Design review of a minibinder against an orchid Replication factor A C-terminal domain-containing protein

The target was a Replication factor A C-terminal domain-containing protein from Orchidaceae, or possibly one domain of it.

Target sequence: MDSVNAGGSSGRRREKTWTPPFCTIVQVDTSSFSYIACSRCERPLRFDSIPNPPICPVCPNRSAASKRLYRLILSVAIADKVLPVICFDRAARVLVGCSADDLFSFCNSHPFAGEKMGEILEGEMCGMTLSEPKNGNAQHLRVVSVSPLRTGFRPVIQSLRLLYGVA

Starting binder sequence: DIFRTMEKALEALEEGDEDRAMDYLREILEEAQERIESGPGSPRSARILYRVLKRFLEAFSEVPLEALIPLLRQIIALFR

Predicted starting complex, target first:
Amino acid sequence: MDSVNAGGSSGRRREKTWTPPFCTIVQVDTSSFSYIACSRCERPLRFDSIPNPPICPVCPNRSAASKRLYRLILSVAIADKVLPVICFDRAARVLVGCSADDLFSFCNSHPFAGEKMGEILEGEMCGMTLSEPKNGNAQHLRVVSVSPLRTGFRPVIQSLRLLYGVA
Amino acid sequence: DIFRTMEKALEALEEGDEDRAMDYLREILEEAQERIESGPGSPRSARILYRVLKRFLEAFSEVPLEALIPLLRQIIALFR
């Protein structure tokens, strides 16, 4: 009786999470998978701002470099429904196997690499922990964690390197 | 009928007969592959179904049986 109905209070900031037994990736949005952020505090930077490249307004040195972080949108099958989910950097790195900067550079050097990434991930079965947004206005559930179920899963960047003949 | 064959594969899995289930799934994949390769303009849903089933067949040695059954049920329900 000690933990009855306590599952929703496990230290999460009133954010609801759940772990369906499995999710199947049925589509990957390859048109935009990353955003520019401050290298130090990781706050998103508006790249339509002055100066260009943007400077982090919060960090004291103002000369902070920027980096790309993942914002990868997937359509996943959960039971008999398809739902949009979003992978931020930590979760997306599990699937991709490299930084967002590396993938961005790879896609710039290799036409159609984004489409190939989608094809590589389509059909993969994963365990996921999903988080609902606090206000209910969000378009996407957030992927807190992702774990491919197949022991032979290879991160996307490895498959891309093989397809394009890159070491 | 692809879905009828998938239901037979599910029944085989529920009975613990993995070999028979794999045989049904291979039959579906061969038929689906022929239709995709012989016909331009295959629907996107058919190509996604083919890829999902191919991944599922690969999973037999890599995913526990108790996960395979609900995964196959999901595939059947989603693409019917």
């Amino acid at each position: 009786m000690d933990s009855v109905n306590a599952g929703g209070s496990s230290g999460r900031r009133r954010e609801k999470t759940w772990t369906p037994p499995f999710c199947t990736i049925v589509q990957v949005d390859t048109s935009s998978f990353s955003y520019i952020a401050c290298s130090r505090c990781e706050r998103p930077l508006r790249f339509d701002s002055i100066p260009n490249p943007p400077i982090c307004p919060v960090c004291p040195n103002r000369s902070a470099a920027s980096k790309r972080l993942y914002r990868l949108i997937l359509s996943v099958a959960i039971a008999d429904k398809v739902l949009p989910v979003i992978c931020f950097d930590r979760a997306a790195r599990v699937l991709v196997g490299c930084s967002a900067d590396d993938l961005f550079s790879f896609c710039n050097s290799h036409p159609f690499a984004g489409e190939k990434m989608g094809e590589i991930l389509e059909g993969e079965m994963c365990g996921m922990t999903l988080s609902e947004p606090k206000n209910g206005n969000a378009q996407h559930l957030r992927v807190v964690s992702v774990s491919p179920l197949r022991t032979g899963f290879r991160p996307v960047i490895q498959s891309l390197r093989l397809l394009y003949g890159v070491a | 009928d692809i879905f009828r064959t998938m239901e037979k594969a599910l029944e085989a899995l529920e009975e613990g007969d993995e070999d028979r289930a794999m045989d049904y799934l291979r039959e579906i994949l061969e038929e689906a592959q022929e239709r995709i390769e012989s016909g331009p303009g295959s629907p996107r849903s058919a190509r996604i179904l083919y890829r999902v089933l191919k991944r599922f067949l690969e999973a037999f040695s890599e995913v526990p049986l108790e996960a395979l059954i609900p995964l196959l049920r999901q595939i059947i329900a989603l693409f019917r």

All structures and shifts in binding described here were computed, and none was confirmed by measurement.

With F56->L in the binder's helix 3 and L71->E in its helix 4, predicted binding weakened. Position 56 lost a faint contact with target M125. E71 still lay against target F22 and M125 and added a hydrogen bond to T24. A carboxylate beside those nonpolar side chains was a plausible cost, although neither change was tested alone.

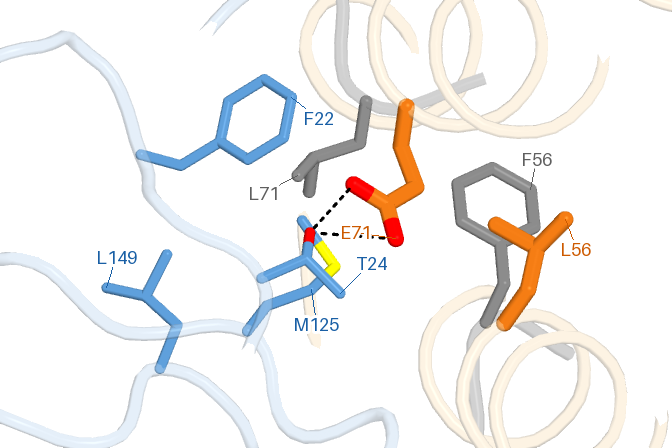
L71->E and F56->L with target F22, T24, M125 and L149, showing old side chains in gray, new ones in orange and target residues in blue. Here and below, any dashes link polar atoms that lie close in one sampled model; some don't hold up in repeat predictions, and the text doesn't count them.

Taken on its own, R51->K in helix 3 was predicted to disfavor binding. The arginine had rested against target E119 and E122 and formed a salt bridge with E122, whereas lysine only touched E122. Positive charge alone was apparently insufficient, perhaps because the site suited arginine's longer reach and broad guanidinium group.

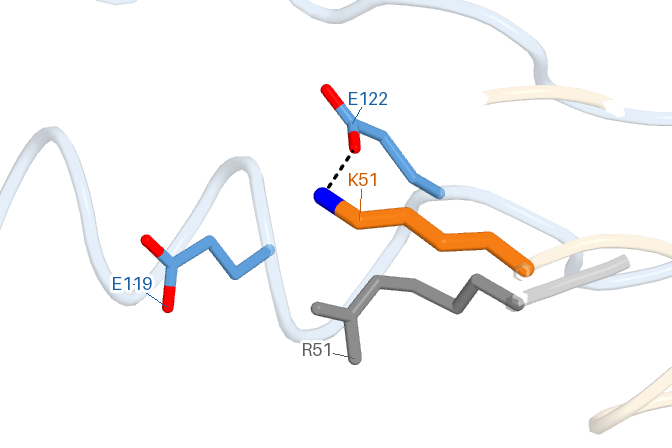
R51->K with target E119 and E122.

The variant combining R44->N and Q74->F was modelled as a looser binder than the running best, still the starting design. In helix 3, N44 lost the arginine's hydrogen bond to target Q27. In helix 4, F74 traded hydrogen bonds to target T24 and the A77 backbone for nonpolar contact with V26 and V82. The binder also shifted, breaking its E62 salt bridge to target R150.

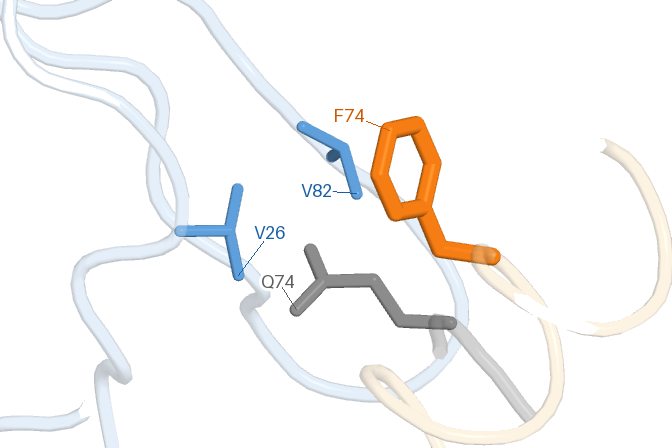
Q74->F with target V26 and V82, the old binder overlaid on the new pose.

Computed ranking placed A59->V with E62->R, both in helix 3, below the running best. V59 reached target L149 as well as R150. R62 hydrogen-bonded to target T151 but lacked the glutamate's salt bridge to R150, and binder V63 lost its contacts. Reversing the charge near R150 may have outweighed any benefit from the valine.

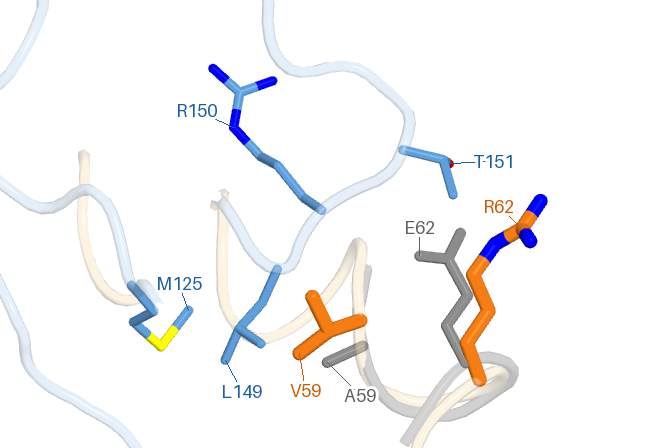
E62->R and A59->V with target M125, L149, R150 and T151, the old binder overlaid on the new pose.

Carrying R55->I in helix 3, the modelled complex appeared less stable than the running best. R55 had formed a salt bridge with target E124 and a hydrogen bond to the I120 backbone. Isoleucine could supply neither, and settled against target E124, M125 and R150 in a shifted pose. Those polar bonds seemed worth more than relief from the like charge of target R150.

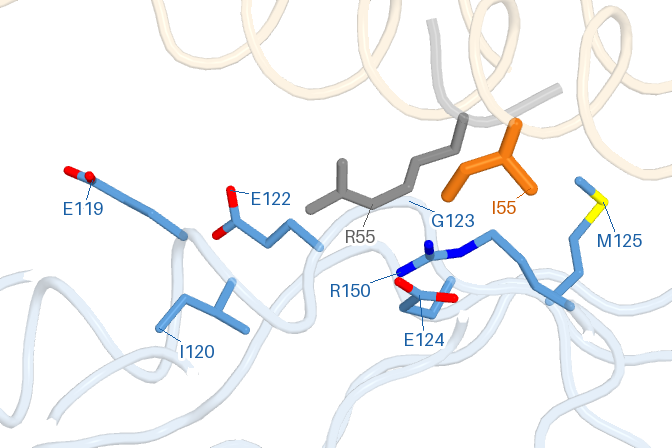
R55->I with target I120, E124, M125, R150 and their neighbors.

With R51->D and R55->N, predicted binding weakened sharply. The binder could not be placed reliably, so its new contacts were unknown. The changes removed the arginines that had paired with target E122 and E124 and introduced a negative charge, which that acidic stretch probably repelled.

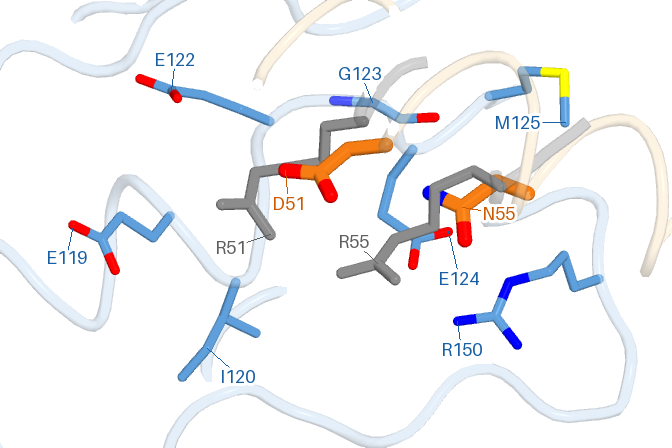
R55->N and R51->D with target E119, E122, E124 and their neighbors.

Taken together, P70->I and Q74->M in helix 4 were predicted to disfavor binding. P70 had leaned on target F22, and Q74 had hydrogen-bonded to target T24 and the A77 backbone. No dependable model of the new complex emerged, but methionine's lack of an amide to make those bonds was one possible cause.

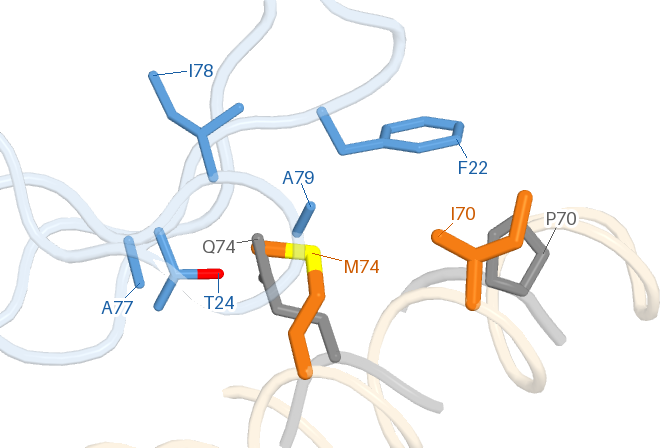
Q74->M and P70->I with target F22, T24, A77, I78 and A79.

The variant pairing R51->I with R55->I was expected to bind far more loosely than the running best. Its position on the target was again uncertain, and neither isoleucine could replace the salt bridges to target E122 and E124. The drop exceeded that for R55->I alone, suggesting that R51 made its own contribution.

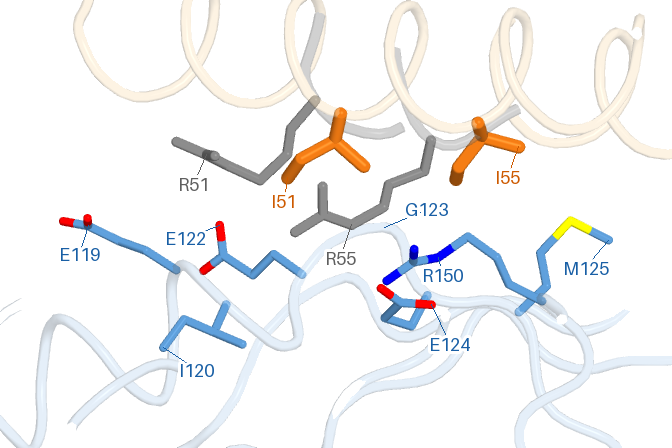
R55->I and R51->I with target E119, E122, E124 and their neighbors.

The prediction for S38->E with I48->L placed the pair above the running best. Position 38, in helix 2, had no lasting target contact before or after. In helix 3, I48 had only grazed target V26 and E122, while L48 sat against V26. A better nonpolar fit was the simplest inference, though the leucine was never isolated. Both changes were carried forward.

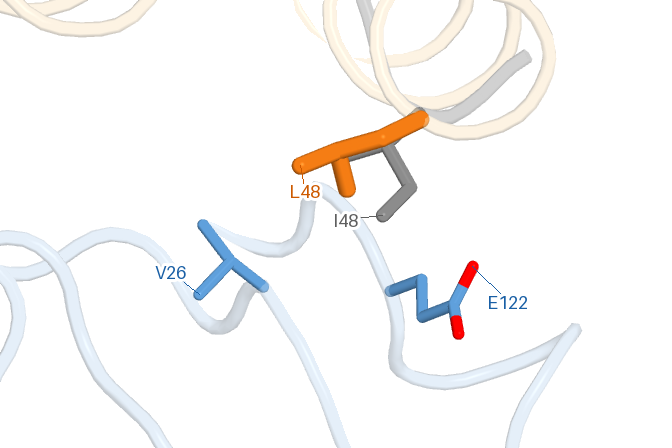
I48->L with target V26 and E122.

Carrying V52->I and Q74->I, the complex was computed to be less stable than the new running best. In helix 3, I52 made fuller contact with target G123 than valine had. I74, however, lost the hydrogen bonds to target T24 and the F22 backbone and lay against acidic D80. The binder moved, and its L71 came away from target F22 and M125.

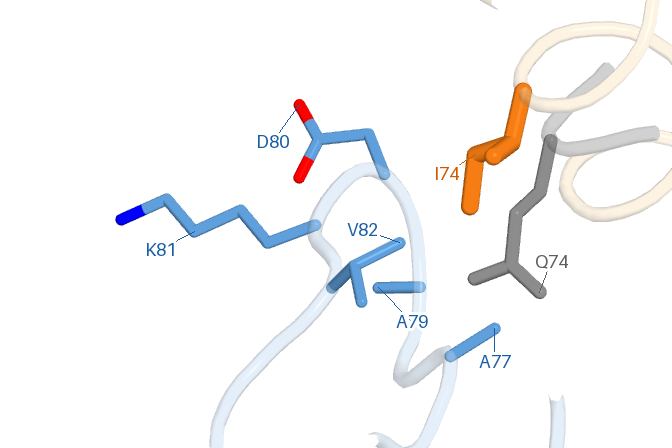
Q74->I with target A77, A79, D80, K81 and V82, the old binder overlaid on the new pose.

With V63->Y in the loop between helices 3 and 4, predicted binding weakened greatly. Valine had touched target L149 and R150; tyrosine kept only L149 and hydrogen-bonded to its backbone. Binder A67 and Q74 also lost contacts with target F22. The bulky ring may have disturbed the seating of helix 4, but the contacts did not fully explain so large a loss.

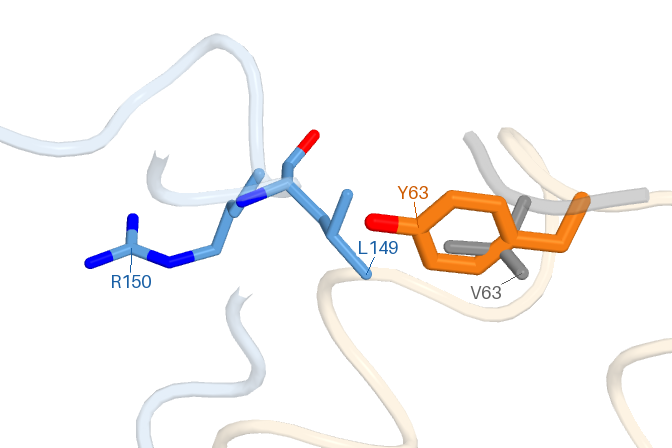
V63->Y with target L149 and R150, the old binder overlaid on the new pose.

Taken as a pair, A59->I and A77->N in the binder appeared to favor binding in the prediction. A59 had touched only target R150, while I59 also reached M125 and L149. In helix 4, N77 kept just a trace of the alanine's contact with target D80. Binder F56 gained contact with target M125, as did R55 and E58 with target R150. Fuller packing along helix 3 was a plausible explanation, but the effects were not separated. Both changes were kept.

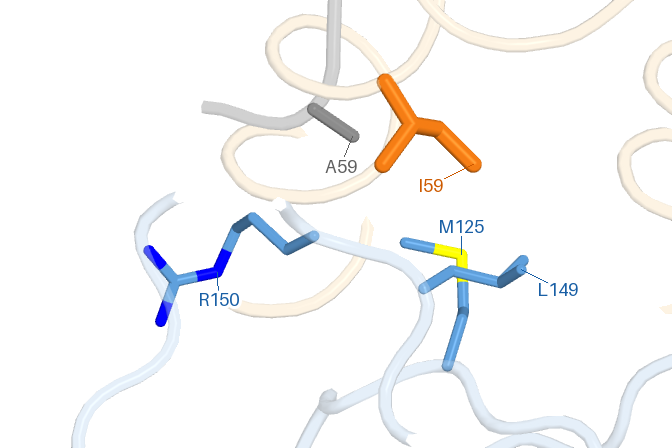
A59->I with target M125, L149 and R150.

The L71->I variant was predicted to bind more tightly than the running best and replaced it. In the preceding design, L71 had contacted only target M125, whereas I71 met both F22 and M125. Binder Q74 also gained contact with target F22 and a hydrogen bond to the target's A77 backbone, although a few contacts elsewhere were lost. Branching nearer the backbone may have suited this nonpolar patch.

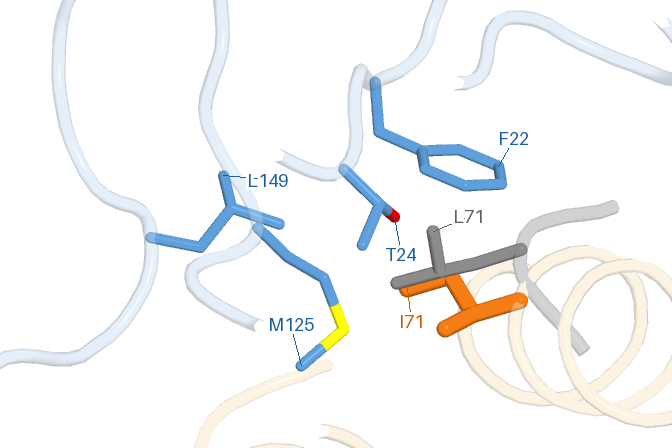
L71->I with target F22, T24, M125 and L149.

Modelling of V63->Y with Q74->I placed the variant below the running best. V63 by now had no persistent target contact, and tyrosine only brushed target P21. I74 lay against target A77, D80, K81 and V82 in a shifted pose, without the glutamine's hydrogen bonds. The new packing apparently did not compensate.

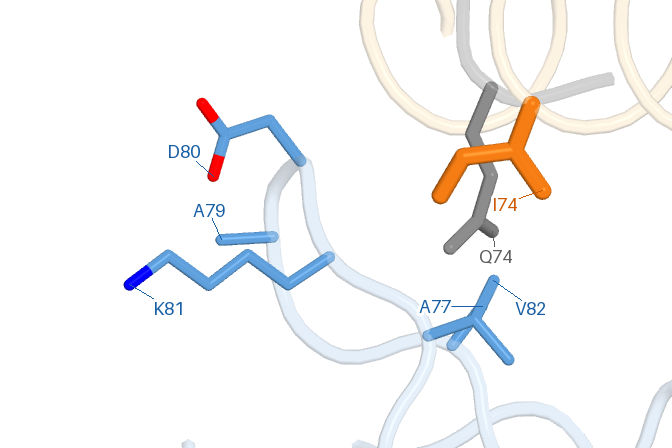
Q74->I with target A77, A79, D80, K81 and V82, the old binder overlaid on the new pose.

Carrying A67->D in helix 4, the predicted complex appeared about as stable as the running best. Neither alanine nor aspartate engaged the target consistently in this design, which probably explained why the charge was tolerated. The change was not kept.

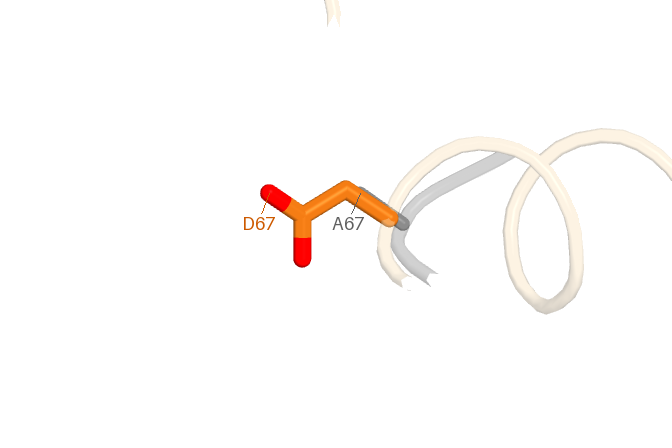
A67->D, with no target residue near enough to be drawn.

With R55->E and Q74->R, expected binding fell steeply, and no trustworthy arrangement of the complex was found. Glutamate put a negative charge where R55 had paired with target E124, while arginine replaced an amide bonded to target T24 and the backbone of A77 and A79. Either change, or both, could have been responsible.

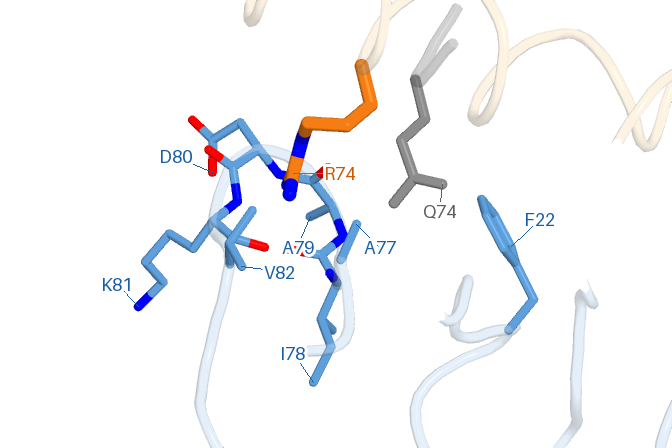
Q74->R with target F22 and A77 through V82, the variant overlaid on the earlier design's pose.

Taken together, V63->Y and P70->L were computed to disfavor binding. Y63 hydrogen-bonded to the backbone of target L149, and L70 rested on target F22, which proline had only skimmed. Meanwhile, binder I71 lost target M125, and Q74 lost its bond to the target's A79 backbone. Every variant containing Y63 fared worse, so this result said little about leucine at position 70.

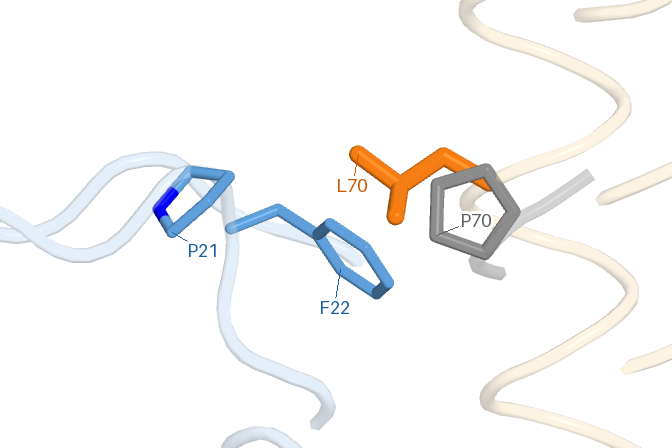
P70->L with target P21 and F22.

The best design overall carried S38->E, I48->L, A59->I, L71->I and A77->N. It was predicted to bind far better than the start, with a confidently modelled interface.

Final binder sequence: DIFRTMEKALEALEEGDEDRAMDYLREILEEAQERIEEGPGSPRSARLLYRVLKRFLEIFSEVPLEALIPILRQIINLFR

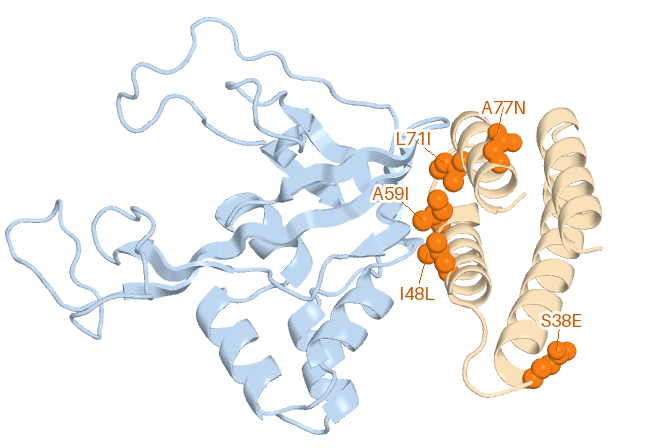
The whole final complex, with the target pale blue, the binder pale orange and the side chains that differ from the start as orange spheres.

The predictions favored a binder that kept its polar anchors on helices 3 and 4. Arginine was preferred at positions 51 and 55, facing target E119, E122 and E124. Glutamine at 74 bonded to target T24 and the nearby backbone, and every variant replacing it fared worse, though always alongside a second change. The final model also paired binder R44 with target V26, Q27 and E122, binder E58 with target R150, and binder E62 with target T151, but none of these positions was tested alone.

Around those anchors, the predictions favored medium-sized aliphatic side chains. The clearest case was isoleucine at 71, against target F22 and M125. Leucine at 48, against target V26, and isoleucine at 59, against target M125 and R150, had support only from paired changes. The results argued against lysine at 51, isoleucine at 55 and tyrosine at 63 and, less directly, against acidic residues at 51, 55 or 71, arginine at 62, and trading the hydrogen bonds of Q74 for nonpolar bulk.